Nanobody substitutions at the surface of a bacterial four helix bundle protein

The binder covers a surface where exposed hydrophobic side chains on the target's helices lie between polar and charged patches, including a loop rich in aspartate. The target is a bacterial protein of the four helix bundle family, and the binder is a nanobody (VHH). All structures and binding effects here come from computed models of the complex, not from measurement.

Target sequence: MKDNLILDKSFNFSIRVVKLYKYLCENRKEYVLSKQLVRSGTSIGVNINEAQACQSKADFIAKMCIASKEARETKYWINLLIKTDYLDKDDKHV

Starting nanobody: AVQLQASGGGFVQPGGSLRLSCAASGFTFSEYDMNWFRQAPGKEREFVSEITRKTGRTYYADSVKGRFTISRDNSKNTVYLQMNSLRAEDTATYYCAKLDFAAGQLIVLFYWGQGTQVTVSS

The two are predicted to dock like this:
Amino acid sequence: MKDNLILDKSFNFSIRVVKLYKYLCENRKEYVLSKQLVRSGTSIGVNINEAQACQSKADFIAKMCIASKEARETKYWINLLIKTDYLDKDDKHV
Amino acid sequence: AVQLQASGGGFVQPGGSLRLSCAASGFTFSEYDMNWFRQAPGKEREFVSEITRKTGRTYYADSVKGRFTISRDNSKNTVYLQMNSLRAEDTATYYCAKLDFAAGQLIVLFYWGQGTQVTVSS
């Protein structure tokens, strides 16, 4: 069965969110906001995956809308963690 | 290629001290955070300490705080771990790691080499 590009990208995004969560727990001893981050960040891929099983256009749109809202929440938590010095500011990428 | 060579391990009695060194090559050392991790037999690798690239800020696991000190010398491309007041539970293979980190881009990548064995027993 051929892979769906959005499913692959959203799952890989979830993996990266989990790695950031582990870093916060281990290296920064941050357990409260990081729990919110991992919940919202992994919910993106969960909702996209559920959208593939939807039987109606309206239900599909609702699931994708939830994923979009979770993405905005995830960005909020990352920015908050940066501004509160739990995460270092981005100054380059690999 | 990234190369990280940890050394300075050995056998030591409880309460003793060791100083680990990690020589780095294959990357611009001053531009990356450096970490120490350890792994005891049958356990997952666990965080020990981090020193940041720009500010030199240091972080420690609760189990080693006050006893271990991380430092770096950018002119020698080397990160150090001074381990004092060693305990039996510190027995592990110690690894240094290069960290490639950008939170907004969800980049958290550790690169490590061979470790050095630390054994604390009477």
């Amino acid at each position: 069965m051929k892979d769906n590009l959005i499913l692959d990208k959203s799952f890989n995004f979830s993996i990266r969110v989990v790695k950031l969560y582990k870093y916060l727990c281990e290296n920064r001893k941050e357990y409260v906001l990081s729990k919110q981050l991992v919940r919202s960040g992994t919910s993106i891929g969960v909702n996209i995956n559920e959208a593939q099983a939807c039987q109606s256009k309206a239900d599909f749109i609702a699931k994708m809308c939830i994923a979009s809202k979770e993405a905005r929440e995830t960005k909020y938590w990352i920015n908050l963690l940066i501004k509160t010095d739990y995460l270092d500011k981005d100054d380059k990428h690999v | 290629a990234v190369q990280l060579q940890a050394s300075g391990g050995g056998f030591v009695q409880p309460g003793g001290s060791l100083r680990l060194s990690c020589a780095a090559s294959g990357f611009t050392f001053s531009e990356y955070d450096m970490n120490w991790f350890r792994q005891a037999p049958g356990k997952e690798r666990e965080f020990v300490s981090e020193i940041t690239r720009k500010t030199g800020r240091t972080y420690y696991a609760d189990s080693v705080k006050g006893r271990f000190t991380i430092s770096r010398d950018n002119s020698k491309n080397t990160v150090y771990l001074q381990m004092n007041s060693l305990r039996a539970e510190d027995t592990a293979t110690y690894y240094c790691a290069k960290l490639d980190f950008a939170a907004g881009q969800l980049i958290v990548l550790f690169y490590w080499g061979q470790g050095t064995q630390v054994t604390v027993s009477s």

Residues are numbered sequentially along each chain, without an antibody numbering scheme. At the start, the binder's CDR3 loop lies across target residues F13, R16, V17, L20 and Y23 and reaches I82, L87 and D90. CDR2 and the nearby framework meet the target from E26 to K29, while parts of CDR1 and CDR2 approach its D91 and K92. Each round compares one substitution with the working design, the best variant up to that point.

1. What does F101M do in CDR3, where the phenylalanine rests against target residues L20, Y23, L87 and D88? It is predicted to leave binding about the same, so F101 stays. Methionine keeps only the contact with Y23, which suggests that a flexible hydrophobic side chain is enough here and that the ring's wider reach adds little.

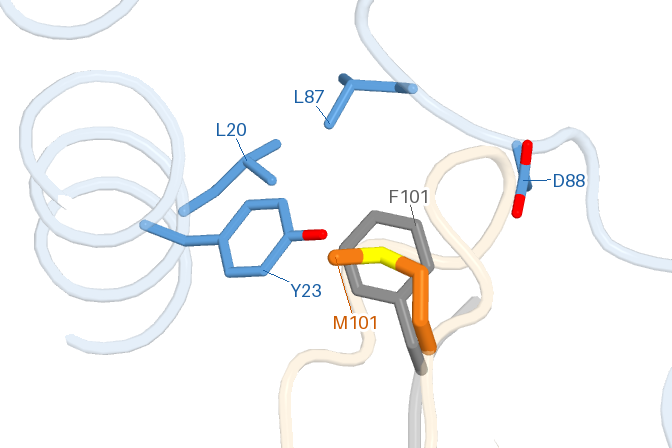
F101M is shown with the old side chain in gray, the new one in orange, and target residues L20, Y23, L87 and D88 in blue. Each close-up shows one of several predicted models, with close polar atoms joined by dashes; only those that persist from model to model count as bonds in the text.

2. Binder E50 in CDR2 lies against target Y23, hydrogen bonds to Y23 and N27, and forms a salt bridge with R28, though it also sits near the like charge of D88, so how does E50I fare? The predicted effect is strongly negative, and E50 is kept. The variant has no reliable modelled pose. Isoleucine can supply neither the hydrogen bonds nor the charge, a loss that probably outweighs any relief from repulsion.

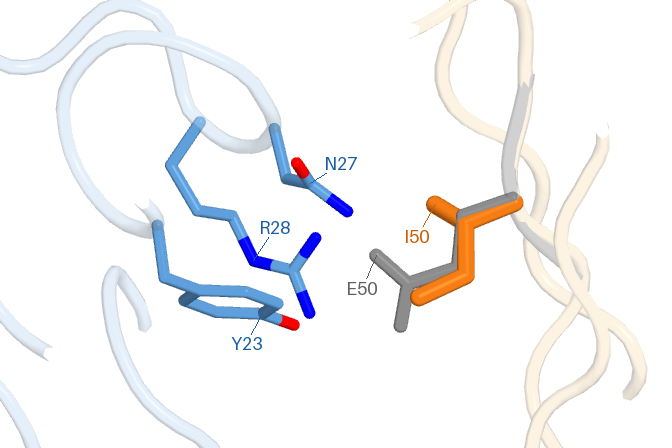
E50I is laid onto the earlier design's pose beside target Y23, N27 and R28.

3. What follows from L99W, at a CDR3 leucine that touches target Y23? This substitution is predicted to weaken binding greatly and is set aside. No dependable arrangement of the complex emerges, but a plausible reason is that the much larger tryptophan does not fit the space beside the tyrosine.

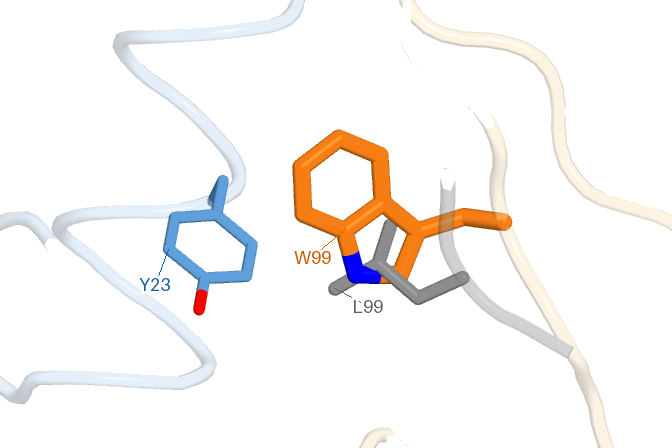
L99W appears with target Y23, overlaid on the earlier design's pose.

4. In CDR2, Y59 lies against target R28, so what is the effect of Y59E? Binding is predicted to diminish sharply, and the tyrosine stays. Although glutamate could in principle pair with arginine, the variant cannot be placed on the target with confidence. The broad aromatic face may support R28 in a way that a small charged group cannot.

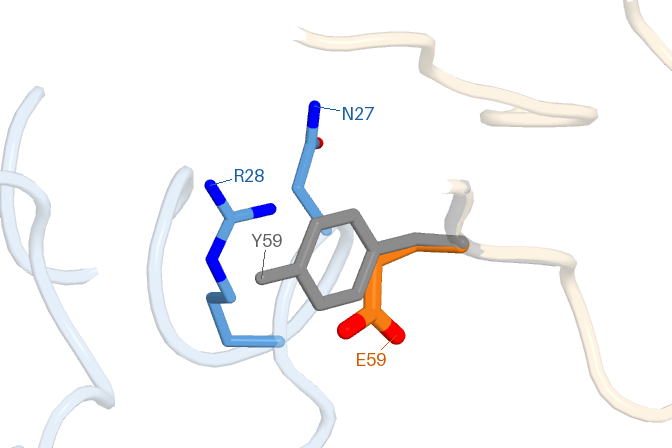
Y59E is superimposed on the earlier design's pose near target N27 and R28.

5. How does Q105L affect a CDR3 position that touches target H93 and makes backbone hydrogen bonds to R16 and D90? The predicted effect is roughly neutral, and the working design keeps Q105. Leucine retains the backbone bond to R16 but loses the other contacts. Elsewhere, binder E31 loses its bond to target K92 and binder L106 parts from target I78, while binder R53 no longer sits near the like charge of K92. That relief may offset some of the losses.

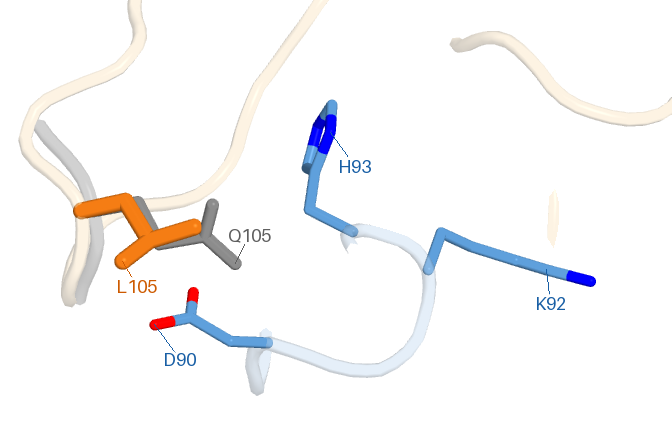
Q105L is shown with target D90, K92 and H93.

6. What happens with V108I, where the CDR3 valine sits against target L20 and Y23? It is predicted to weaken binding severely, so valine remains. Isoleucine touches the same residues, but binder L106 loses contact with target V17, and binder D62 no longer nestles against target K29. The site may be so snug that one extra carbon shifts the binder and loosens other parts of the interface.

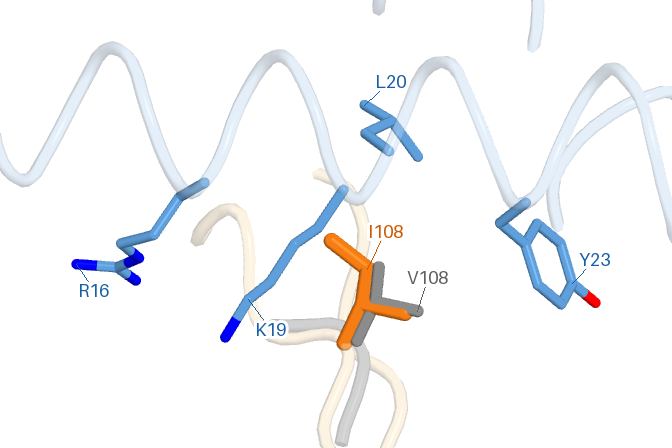
V108I is seen among target R16, K19, L20 and Y23.

7. Binder A103 in CDR3 contacts target I82 and L87 and bonds through its backbone to D90, so what does A103Y bring? The predicted effect is large and negative, and the substitution is dropped. The modelled pose is too uncertain to assign new contacts. Alanine probably fits a shallow hydrophobic recess, where a tyrosine ring would push the backbone away from D90.

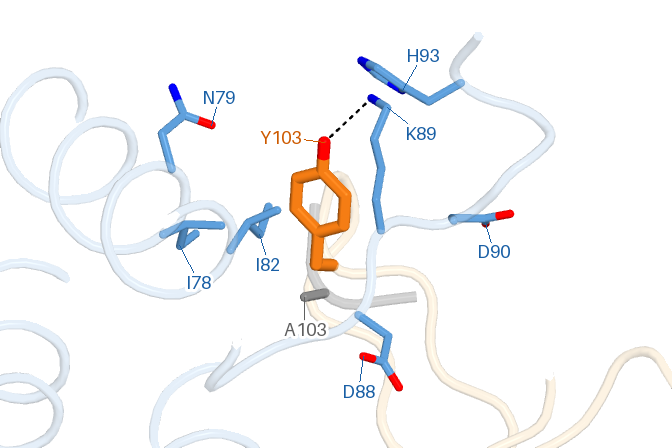
A103Y is drawn with target I78, N79, I82, D88, K89, D90 and H93.

8. What comes of Y32D in CDR1, where the tyrosine leans on target K92? It is predicted to diminish binding greatly, and Y32 is retained. No trustworthy pose results, despite the possible attraction between aspartate and lysine. The ring may matter for covering the lysine's hydrocarbon stem or for supporting the binder's own loops.

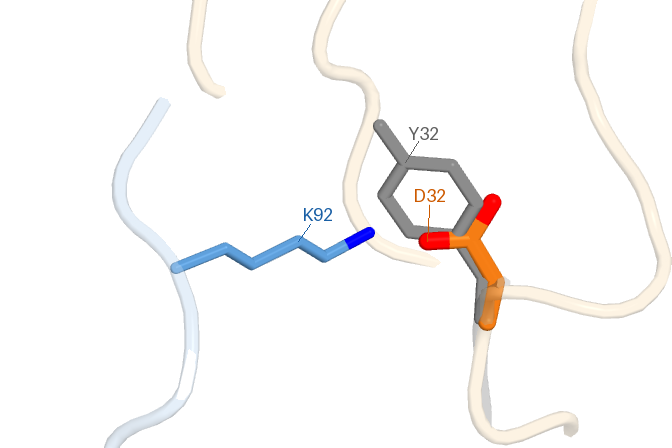
Y32D is placed on the earlier design's pose next to target K92.

9. CDR3 residue L109 has no lasting contact with the target, so what does L109D do? This substitution is predicted to strengthen binding and enters the working design. The aspartate forms a salt bridge with target K19. The gain plausibly comes from putting a complementary charge at the edge of the hydrophobic patch, where leucine has no steady partner.

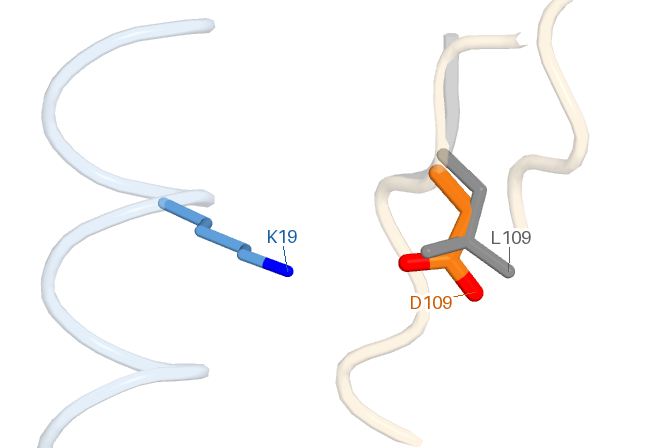
L109D is shown beside target K19.

10. How does F101V fare, with the binder's phenylalanine now touching target L20, Y23 and L87? Predicted binding hardly changes, and F101 stays. Valine keeps only Y23, and the salt bridge from binder D109 to target K19 disappears. In possible compensation, binder R53 meets target K92, binder D100 hydrogen bonds to target H93, and binder A103 reaches target L20. As with methionine, a smaller hydrophobic residue that still touches Y23 seems adequate.

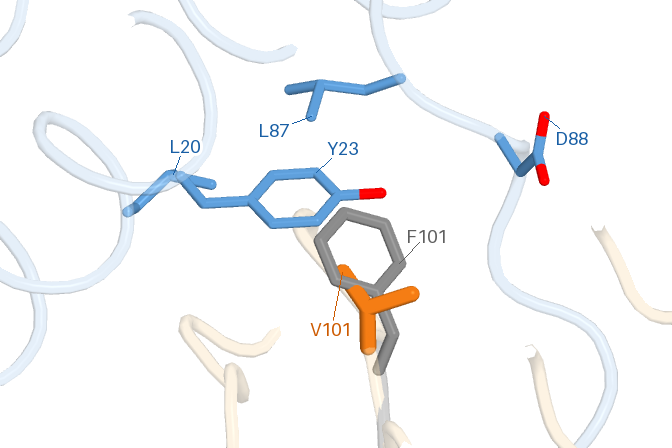
F101V appears with target L20, Y23, L87 and D88.

11. What is the effect of A102S, at a CDR3 alanine that only grazes target D90? Binding is predicted to stay much as it is, so the substitution is not carried forward. Serine gains a hydrogen bond to D90, while neighbouring binder A103 loses contact with target L87. The two may cancel, and an exposed hydrogen bond often adds little because water competes for it.

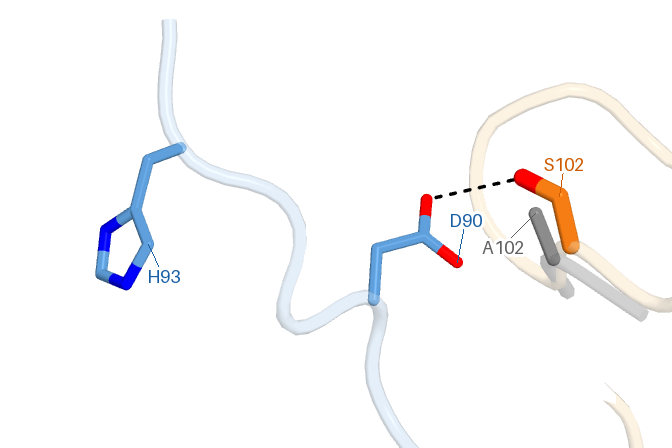
A102S is drawn beside target D90 and H93.

12. What does Y59R do in place of the CDR2 tyrosine that rests on target R28? It is predicted to weaken binding by a wide margin, and Y59 remains. The new arginine still touches R28 but brings a like charge close to it. Binder R57 gains a salt bridge with target D88, yet binder E50 loses its hydrogen bond to target N27, and target K29 loses its backbone bond with binder Y60 and its packing with binder D62. Repulsion probably contributes, but since glutamate also fares poorly, the neutral aromatic ring itself seems to matter.

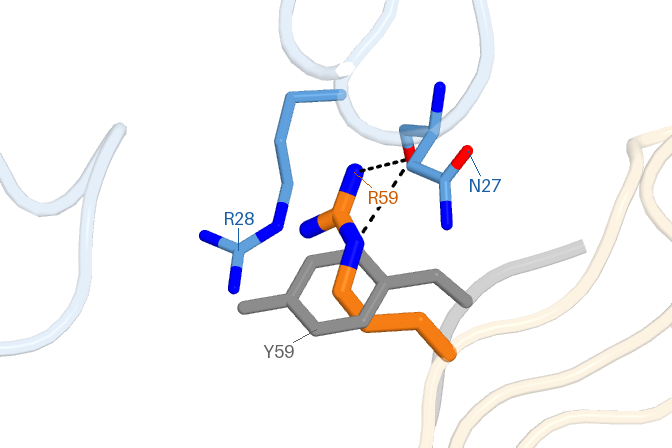
Y59R is shown with target N27 and R28.

13. Binder L106 in CDR3 contacts target F13, R16, V17, L20 and I78 and makes a backbone hydrogen bond to R16, so what follows from L106V? The predicted effect is positive, and valine joins D109 in the working design. It keeps all of these interactions except the one with I78, so the contacts alone do not explain the gain. The shorter, less flexible side chain may settle against the helix with less strain.

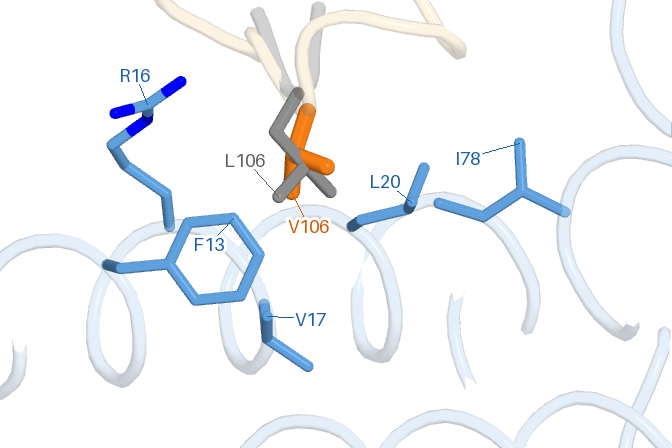
L106V is seen among target F13, R16, V17, L20 and I78.

14. What happens with F110V, where the CDR3 phenylalanine only brushes target Y23 and N27? Binding is predicted to diminish steeply, and F110 is kept. The variant has no well-defined placement, and such light contacts hardly account for so large an effect. The ring may help hold CDR3 in shape against the body of the nanobody.

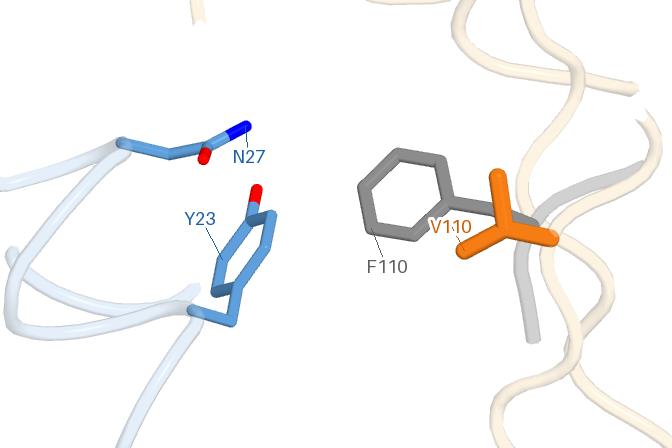
F110V is overlaid on the earlier design's pose with target Y23 and N27.

15. CDR2 residue K54 pairs with target D91 in the starting design but has no stable target contact in the working design, so how does K54L fare? The predicted effect is strongly negative, and lysine stays. No reliable pose is available, and direct contacts do not explain the result. Lysine may offer a longer-range attraction to the target's acidic loop, or it may suit an exposed position better than leucine.

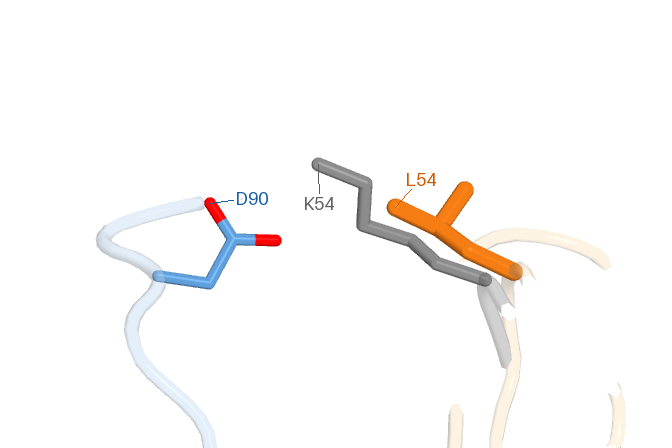
K54L is laid onto the earlier design's pose near target D90.

16. What does A102Y do, with the CDR3 alanine now in faint contact with target D90 and H93? It is predicted to boost binding and is taken into the working design. Tyrosine lies against target D90, K92 and V94. Salt bridges also form from binder E31 to target K92 and from binder R57 to target D88. Binder Q105 adds a hydrogen bond to target D90, and binder D33 is no longer close to the like charge of D88. The ring probably spans a gap that alanine and serine leave open, helping the binder settle against this loop.

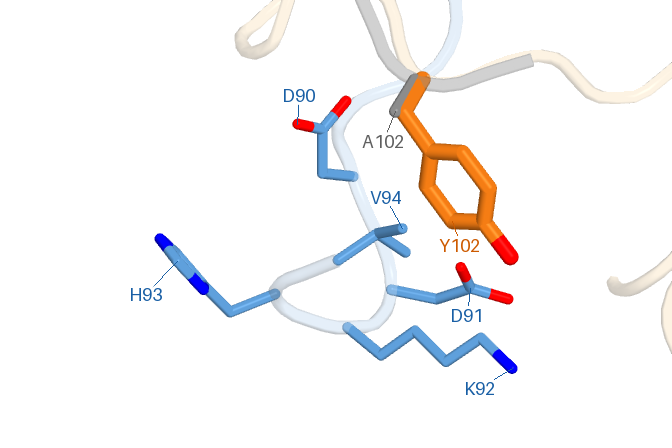
A102Y is shown with target D90, D91, K92, H93 and V94.

The best design of the series carries A102Y, L106V and L109D, all in CDR3. It is predicted to bind far better than the start, and its interface is modelled with confidence.

Final nanobody: AVQLQASGGGFVQPGGSLRLSCAASGFTFSEYDMNWFRQAPGKEREFVSEITRKTGRTYYADSVKGRFTISRDNSKNTVYLQMNSLRAEDTATYYCAKLDFYAGQVIVDFYWGQGTQVTVSS

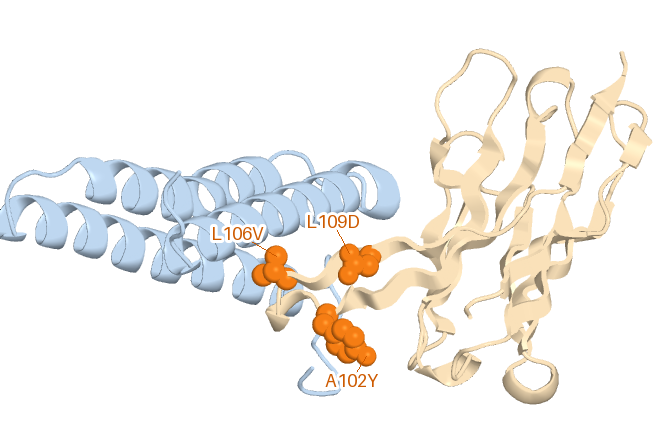
The whole final complex is shown with the target in pale blue, the binder in pale orange, and the side chains changed by A102Y, L106V and L109D as orange spheres.

Against this target, the predictions favor a CDR3 that lays compact hydrophobic side chains on the helices. That means valine at binder position 106 against target F13, R16, V17 and L20, valine at 108 against L20 and Y23, leucine at 99 against Y23, and alanine at 103 against I82 and L87. Backbone hydrogen bonds to target R16 and D90 accompany this packing. At its edges, the models prefer an acidic residue at 109 facing target K19 and a large aromatic one at 102 along the loop from D90 to V94. Binder position 101 tolerates methionine or valine, and 105 tolerates leucine, with no predicted gain.

In CDR2, the predictions favor glutamate at 50 for its polar network with target Y23, N27 and R28, and tyrosine at 59 against R28. They argue against extra bulk at binder positions 99, 103 and 108, a hydrophobic replacement at 50, and a charge of either sign at 59. They also favor keeping binder Y32, K54 and F110, whose modest target contacts understate the predicted cost of the replacements tried.